Mutating an antibody Fv against Cas2

The starting design is an antibody Fv that sits across helices, strand residues and a loop of the CRISPR-associated endoribonuclease Cas2 from a Chloroflexota bacterium. All structures and binding changes here are computed, and none has been checked by measurement.

Target sequence: MRYLISYDLRAPNRDYERLYSALDGIGAKRVLESAWAVQVTNMGAAGIRDWVRQYTDDDDGVLVSPLQTDWAAWRAQVNINDV

Starting design: VH: QVQLQQSGPGLVKPSGTLSLTCAVSGASISSYDYWSWVRQSPGRGLEWIGGIHSSGETEYSPSLKSRVTMSVDQPKNQFSLHLTSVTAADTAVYYCARSDGLKEYWGQGTLVTVSS VL: DIQLTQSPSSLSVSVGDRVTITCRASQAILNLLAWYQQKPGKAPKLLLYAADILQSGVPSRFSGSGSGTDFTLTISSLQPEDFATYYCQHYYNGVFFGGGTKVEIK

The predicted pose of the binder on its target:
């Protein structure tokens, strides 16, 4: 299933290179500054959220949602259909 | 704490349909998790059968896709497996799981024997 | 389909030994690989995911490495409770398990 991963990073130290490397490691593609898309099997949204939260602070926001076929984007860095 | 309880017949006739149900307690099946079925036959190891999202969206193993269906019964907090046209090769221990590579809860396992 | 080949198929080892199990994918799977432990009569237990991330509650003597096609599970000092069968599993574009590696007492 294809998922959108979005976050709201509020940590004062702002060194999130571990998060970006981890997202690259699971094959996620950066769509917007704080939004990534990933194609995975055998994974639910809650599992992806909990995995992302290992790389964020408790104050940060994390949203994970399945991407259905009725999506739209403006000025995205990648075409989501190619994810 | 989340618990998965399996039910269904342990004996199925050849060409029949294998049907198993997994009842979930300690969590709502509608809570956007992924619910799956895995089987293990003697000497063949583990084989993923497929899974179902709380939305009803399914993912099936390519080798079983033509014979497998899965469903969620949200009011009963259960999910089910149906495998049609069974043969002796489908004899295995069947597990339900909330297992998406990041969290795991497994049912107790059900030995299903395909025999006349 | 992406095949996983585990080696060895079995090991005969002693408590305290360093154990190394390999898993090779027929095509690149990034780091979308998990390791499971299974004891007789029990359901599998997730040990690692994303190739090298320890599942909560798993002892630190377990570690994973690799990306692409070649992956390794290591037990730094085998304990009596570690005698079991170990499976790799990928979740890249489908789900497949390796054939298993049985770790048994020497």
């Amino acid at each position: 299933m294809r998922y959108l991963i979005s976050y709201d990073l509020r940590a004062p130290n702002r060194d999130y290179e571990r998060l970006y490397s981890a997202l690259d490691g699971i094959g996620a593609k950066r769509v917007l500054e704080s939004a990534w898309a990933v194609q995975v099997t055998n994974m639910g949204a809650a599992g992806i959220r909990d995995w992302v939260r290992q790389y964020t602070d408790d104050d940060d926001g994390v949203l994970v949602s399945p991407l259905q076929t009725d999506w739209a984007a403006w000025r995205a860095q990648v075409n989501i259909n190619d994810v | 704490q989340v618990q998965l309880q399996q039910s269904g017949p342990g004996l199925v006739k050849p060409s029949g349909t294998l049907s198993l149900t997994c009842a979930v307690s300690g969590a709502s099946i509608s809570s956007y998790d992924y619910w799956s079925w895995v089987r293990q036959s003697p000497g063949r190891g583990l084989e993923w059968i497929g899974g179902i999202h709380s939305s009803g969206e399914t993912e099936y193993s390519p080798s079983l896709k033509s014979r497998v269906t899965m469903s969620v019964d949200q009011p009963k907090n259960q999910f089910s497996l149906h495998l049609t046209s069974v043969t002796a090769a489908d004899t295995a221990v069947y597990y339900c799981a909330r297992s998406d590579g990041l969290k795991e809860y497994w049912g107790q396992g059900t030995l299903v024997t395909v025999s006349s | 389909d992406i095949q996983l080949t585990q080696s060895p198929s079995s090991l005969s080892v002693s408590v305290g030994d360093r154990v190394t199990i390999t898993c090779r994918a027929s095509q690149a799977i990034l780091n979308l690989l998990a390791w499971y432990q299974q004891k007789p009569g029990k359901a599998p237990k997730l040990l690692l995911y994303a190739a090298d991330i320890l599942q909560s509650g798993v002892p630190s003597r377990f570690s994973g490495s690799g990306s692409g096609t070649d992956f390794t599970l290591t037990i730094s000092s085998l304990q009596p409770e570690d005698f079991a069968t170990y499976y790799c599993q990928h979740y890249y574009n489908g789900v497949f398990f390796g054939g298993g590696t049985k770790v048994e007492i020497k």

Numbering is sequential along each chain. Binder residues carry VH or VL, and residues without a prefix belong to the target.

In the starting model, VH Y34, VH W48, VH E59 and VH D100 surround the target loop from T41 to G44, joined by VL G94 and VL V95. VH H53 and VH E57 cover M1. CDR-L1 rests against the helical residues G25 and I26, while VH L102 and VL Y49 meet W51 on another helix. Each step is built on the running best and compared with it.

1. What does VL L30->S / VL L32->F do? In CDR-L1, VL L30 grazes G25, I26 and G27, and VL L32 rests against I26. Result: predicted affinity falls sharply, and the starting design stays. The variant cannot be placed reliably, so its contacts are unknown. Trading the leucines for a small polar group and a rigid ring may spoil the fit around I26.

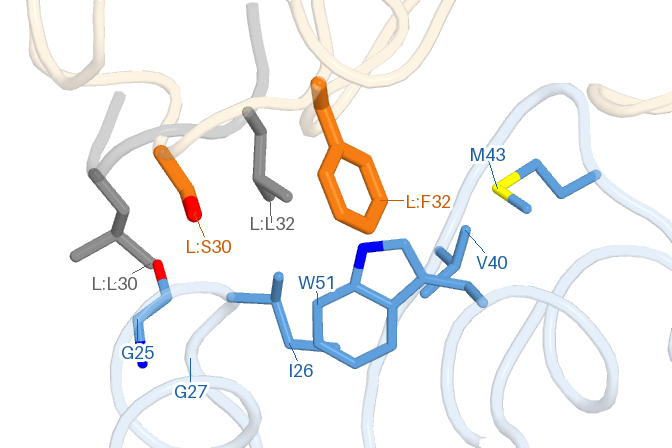
VL L30->S / VL L32->F near target G25, I26 and W51, with old side chains gray, new ones orange and target residues blue. Throughout, dashed lines are the polar contacts of just the one model drawn; some don't hold up in repeat predictions, and the text doesn't count them.

2. How does VH H53->L / VH K103->W fare? VH H53 in CDR-H2 contacts M1 and hydrogen-bonds to Y3. VH K103 in CDR-H3 forms a salt bridge with D50 but lies near the like-charged R49. Result: the pair is predicted to be deleterious and is dropped. No dependable pose emerges. Leucine cannot supply histidine's hydrogen bond, nor tryptophan the salt bridge, and either loss could matter.

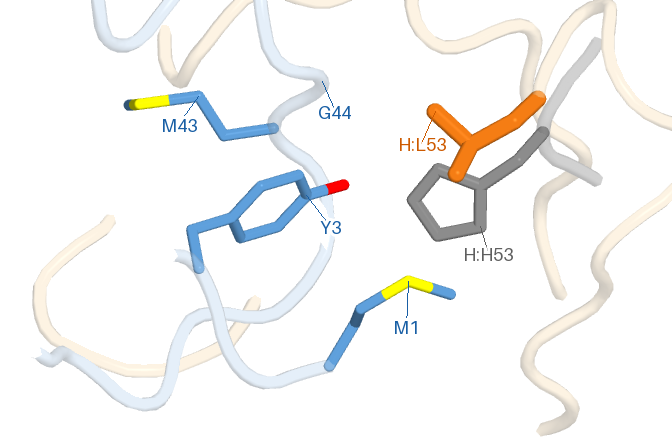
VH H53->L beside target M1 and Y3.

3. What follows from VH K103->T / VL A50->Y? VH K103 still lies between opposite charges, and VL A50 in CDR-L2 only brushes W51. Result: this variant is predicted to bind better and becomes the running best. The tyrosine lies against W51 and Q54 and hydrogen-bonds to the W51 backbone, while the threonine makes no lasting contact. The pose shifts, adding hydrogen bonds from VH D100 to the G47 backbone and between the backbones of VH G101 and N42. The larger aromatic surface plausibly helps, though the mutations share the credit. The D50 salt bridge appears dispensable.

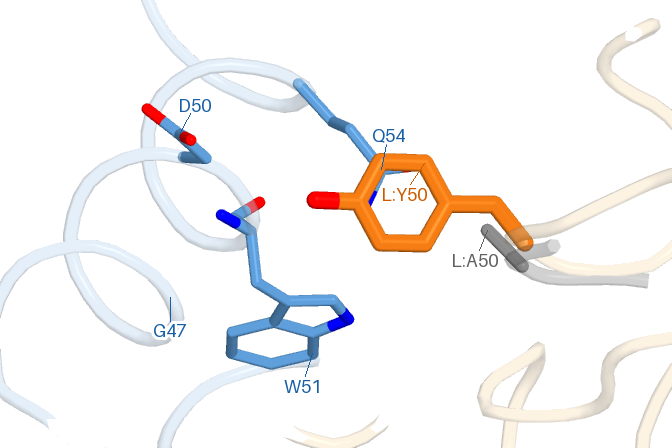
VL A50->Y near target W51 and Q54, with the old binder laid onto the new pose.

4. What is the effect of VH H53->S / VL L32->F? In the shifted pose, VH H53 touches M1 and VL L32 touches W51. Result: the pair is predicted to be highly damaging and is discarded. Its placement is too uncertain to read contacts from. Serine may leave M1 uncovered, or phenylalanine may crowd W51.

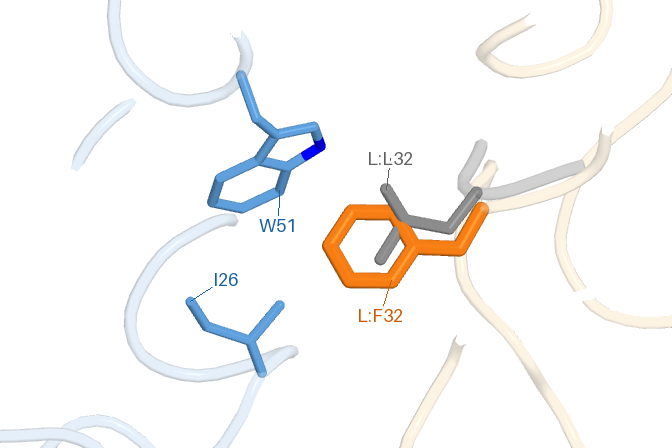
VL L32->F near target I26 and W51, with the variant laid onto the earlier design's pose.

5. Where does VH G101->A / VL Y91->R lead? VH G101 in CDR-H3 bonds to N42 backbone to backbone, and VL Y91 in CDR-L3 skims N42 and M43. Result: predicted binding is far worse, so neither mutation is kept. The model settles on no trustworthy arrangement. Even a methyl group might disturb the glycine's close approach, and arginine brings a charge to an uncharged loop.

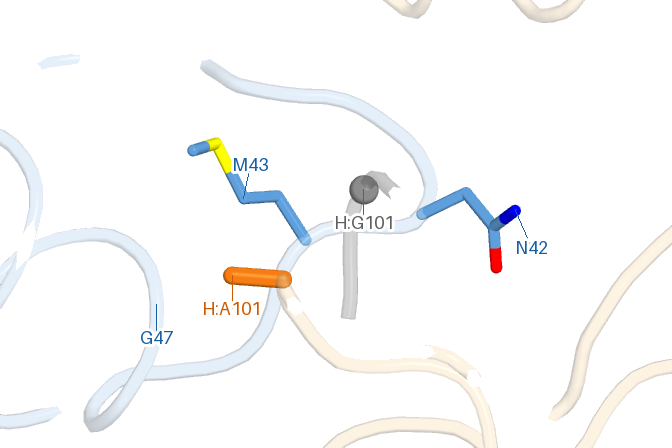
VH G101->A near target N42, M43 and G47.

6. What comes of VH D33->G / VH Y34->I / VL N31->F? In CDR-H1, VH D33 contacts G44 and hydrogen-bonds to the backbone of A45 and A46, while VH Y34 touches N42. VL N31 hydrogen-bonds to W51 and Q54. Result: the variant is far inferior by the score and is set aside. The glycine loses touch with the target, the isoleucine meets N42 and M43, and the phenylalanine lies against A22. VL Y50 also loses its bond to W51. Aspartate suits the exposed backbone NH groups at the start of a helix, and the new nonpolar contacts probably cannot repay the lost hydrogen bonds.

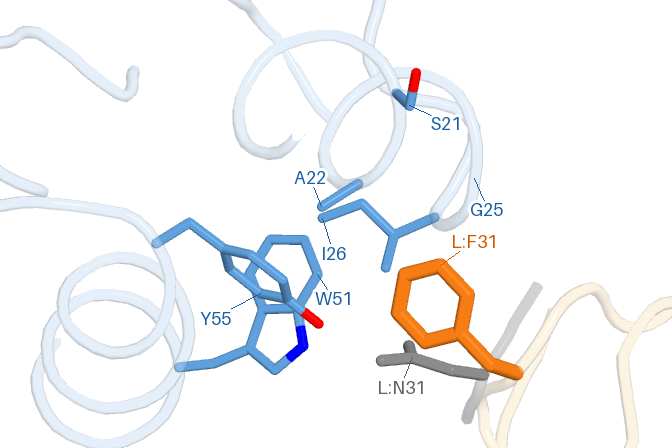
VL N31->F near target A22, I26 and W51, with the old binder laid onto the new pose.

7. How does VH S55->N / VL L32->H / VL Y92->H compare? VH S55 just reaches M1, and VL L32 touches W51. VL Y92 rests on I26 and hydrogen-bonds to the G25 backbone. Result: predicted affinity falls, and the running best stands. The pose moves, with VL H32 contacting I26 and bonding to its backbone, while the other new residues hold no stable contact. VL L30 leaves G25 and I26, and VH G101 loses its backbone bond to N42. These losses may outweigh the bonds gained, which include VH Y34 to N42 and VL Y49 to Q54.

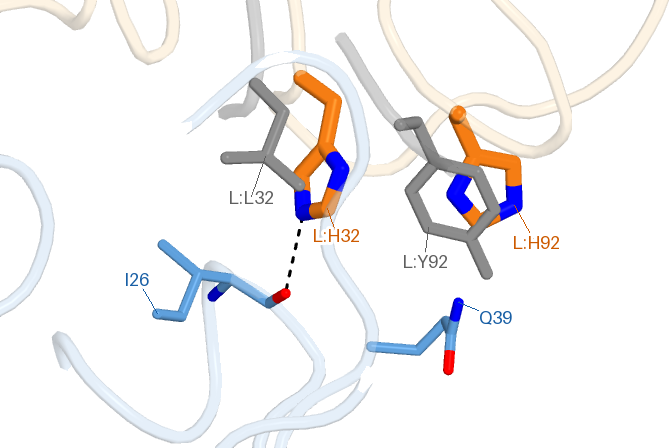
VL L32->H / VL Y92->H near target I26 and Q39, with the old binder laid onto the new pose.

8. What happens with VH L102->F / VL G94->D? VH L102 now has no persistent target contact, and VL G94 in CDR-L3 uses its backbone to bond with T41 and N42. Result: the pair is predicted to be beneficial and is carried forward. Neither new residue holds a consistent target contact in this model, so the contacts do not explain the gain.

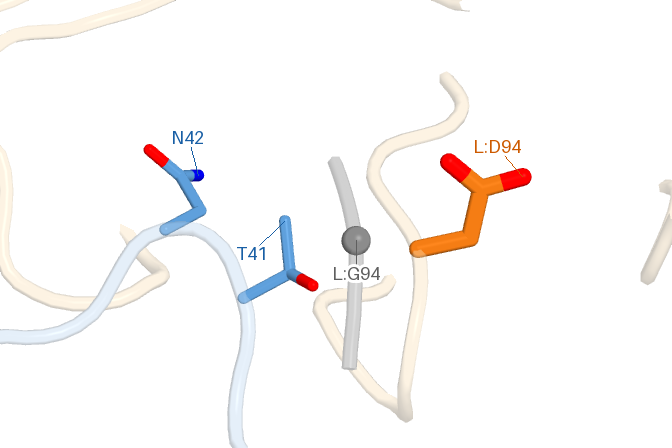
VL G94->D beside target T41 and N42.

9. What does VH D100->I / VL Y50->L bring? VH D100 touches G47 and hydrogen-bonds to the backbone of G44 and G47. VL Y50 covers W51 and Q54 and bonds to the W51 backbone. Result: the variant is predicted to bind much worse and is dropped. The isoleucine only skims the target, and the leucine keeps the tyrosine's neighbors without its hydrogen bond. Nonpolar side chains seem poor partners for this exposed backbone.

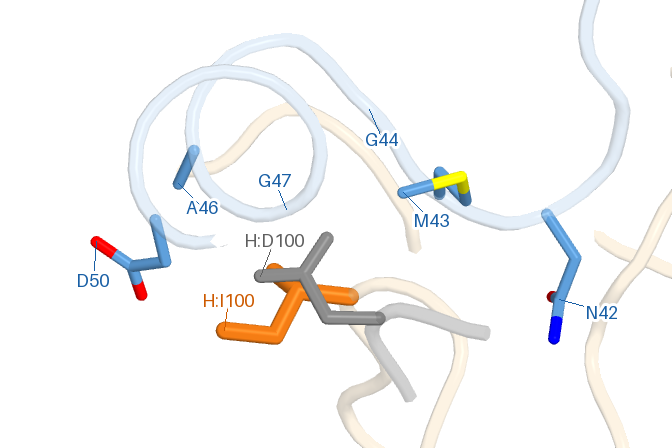
VH D100->I near target G44, A46 and G47.

10. How does VH S99->D / VH G101->K turn out? In CDR-H3, VH S99 lightly touches N42, and VH G101 bonds to it through the backbone. Result: predicted affinity drops steeply, and the pair is discarded. The complex cannot be modelled with confidence. Charged, larger side chains may be hard to accommodate so close to N42.

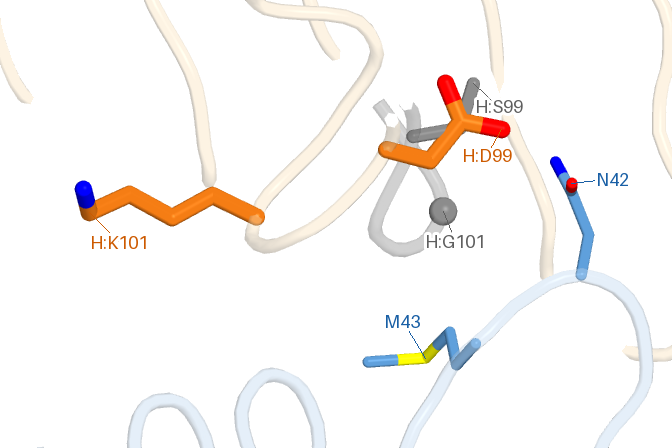
VH S99->D / VH G101->K near target N42 and M43, with the variant laid onto the earlier design's pose.

11. What about VH G101->W / VL N31->I / VL L32->W? VH G101 holds N42 through its backbone, VL N31 bonds to W51 and Q54, and VL L32 lies against W51. Result: the combination is predicted to be strongly deleterious and is not kept. No reliable binding position is found. The tryptophans may overfill the interface, and isoleucine cannot make asparagine's side-chain hydrogen bonds.

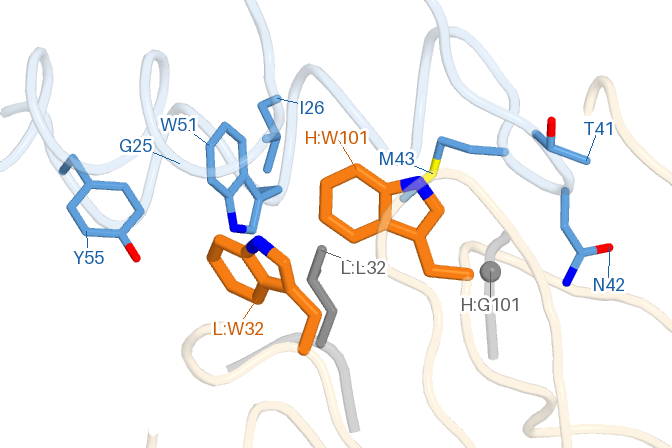
VH G101->W / VL L32->W near target I26, N42, M43 and W51.

12. What is the outcome of VL Y50->S / VL V95->I? VL Y50 spans W51 and Q54, with its bond to the W51 backbone, and VL V95 in CDR-L3 touches N42. Result: the running best remains, as the variant is predicted to bind far worse. The serine hydrogen-bonds to Q54 but gives up W51. The isoleucine still meets N42, while VH W48 loses T41. A hydroxyl without the ring's reach and surface is probably not enough, although the isoleucine may contribute.

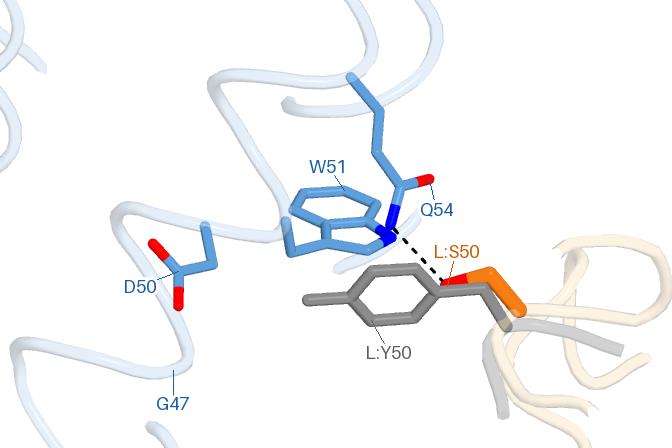
VL Y50->S near target W51 and Q54.

13. What does VH D100->N / VL Y91->F / VL Y92->L do? VH D100 bonds to the backbone of G44 and G47, VL Y91 grazes M43, and VL Y92 touches I26 and bonds to the G25 backbone. Result: predicted affinity rises, making this the running best. The asparagine keeps the G44 bond and still touches G47. VL F91 bonds to N42 through its backbone, VL L92 stays against I26, and VH Y34 regains M43. The G25 and G47 bonds seem expendable. Removing a charge while keeping a polar group may help, but no mutation is tested alone.

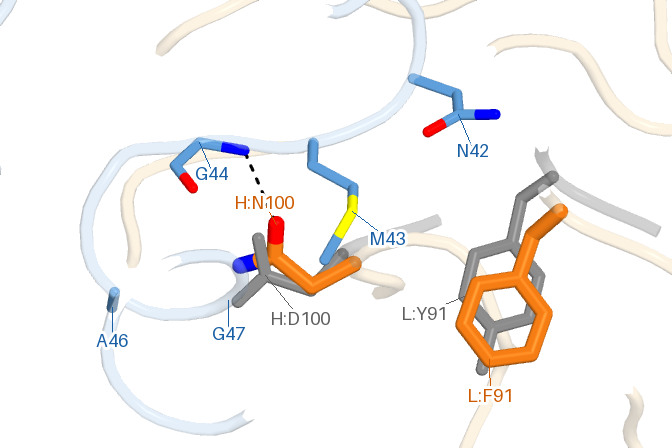
VH D100->N / VL Y91->F near target N42, M43, G44 and G47.

14. How does VH G101->Y / VL Y50->M fare? VH G101 pairs with the N42 backbone, and VL Y50 covers W51 and Q54 while bonding to the W51 backbone. Result: the pair is predicted to be severely damaging and is set aside. VH Y101 reaches M43, G47 and W51 but lacks the N42 bond, and VL M50 keeps its neighbors without a hydrogen bond. VH D33 also loses its hold on G44, A45 and A46, suggesting that the added bulk unseats nearby contacts.

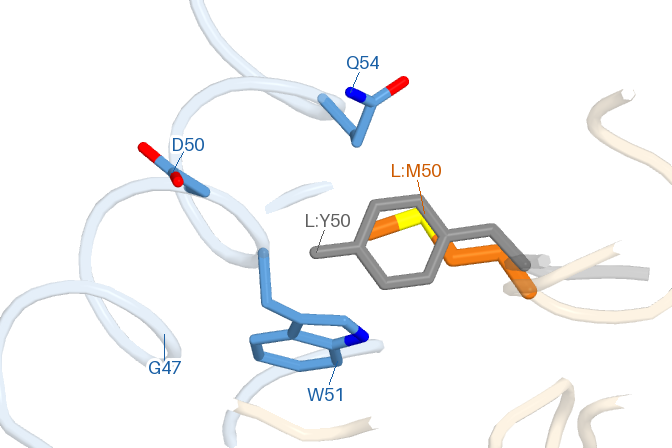
VL Y50->M near target W51 and Q54.

15. What follows from VL N31->F / VL N93->S? VL N31 hydrogen-bonds to W51 and Q54, and VL N93 in CDR-L3 touches V40 and bonds to the T41 backbone. Result: predicted binding is much weaker, and the running best is unchanged. The phenylalanine meets G25, I26 and W51, and the serine bonds to T41 through its own backbone but leaves V40. As in step 6, VL Y50 loses its bond to W51. The recurrence suggests that phenylalanine here disrupts the polar network around W51.

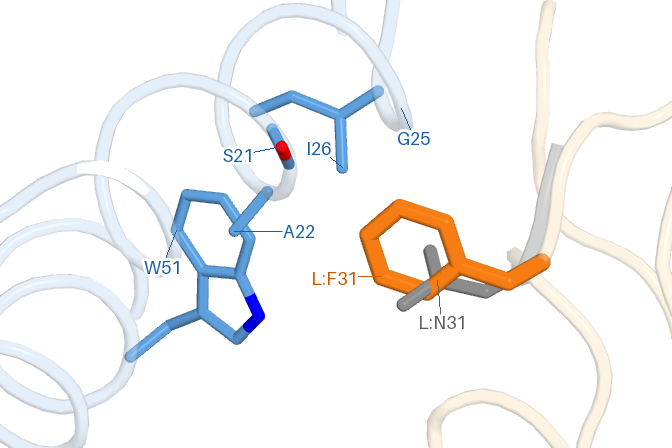
VL N31->F near target G25, I26 and W51, with the old binder laid onto the new pose.

The best design overall comes from step 13. It carries VH D100->N / VH L102->F / VH K103->T and VL A50->Y / VL Y91->F / VL Y92->L / VL G94->D. It is predicted to bind far better than the start, with a confidently modelled interface.

Final design: VH: QVQLQQSGPGLVKPSGTLSLTCAVSGASISSYDYWSWVRQSPGRGLEWIGGIHSSGETEYSPSLKSRVTMSVDQPKNQFSLHLTSVTAADTAVYYCARSNGFTEYWGQGTLVTVSS VL: DIQLTQSPSSLSVSVGDRVTITCRASQAILNLLAWYQQKPGKAPKLLLYYADILQSGVPSRFSGSGSGTDFTLTISSLQPEDFATYYCQHFLNDVFFGGGTKVEIK

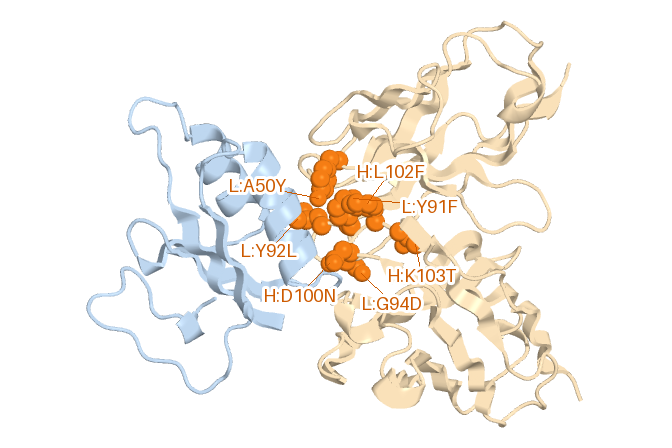
The whole final complex, with the target pale blue, the binder pale orange and side chains that differ from the start as orange spheres.

What does this target want from a binder? Every step combines mutations, so preferences at single positions are inferences. Along T41 to G47, the predictions favor hydrogen bonds to exposed backbone, made by aspartate at VH 33, glutamate at VH 59, asparagine at VH 100, glycine at VH 101 and asparagine at VL 93. The backbones of VL F91 and VL D94 also bond to N42, with VH Y34, VH W48 and VL V95 around it.

At W51 and Q54, the predictions favor tyrosine at VL 50, which offers both a ring and a hydroxyl, supported by asparagine at VL 31. Leucines at VL 30, VL 32 and VL 92 suit the nonpolar surface of I26 and W51, and histidine at VH 53 covers M1.

The predictions disfavor variants that add a side chain at VH 101, put a ring at VL 32, make VL 31 or VH 100 nonpolar, or replace VH H53 or VL Y50. Extra nonpolar contact appears to be a poor trade for the hydrogen bonds around N42, G44 and W51.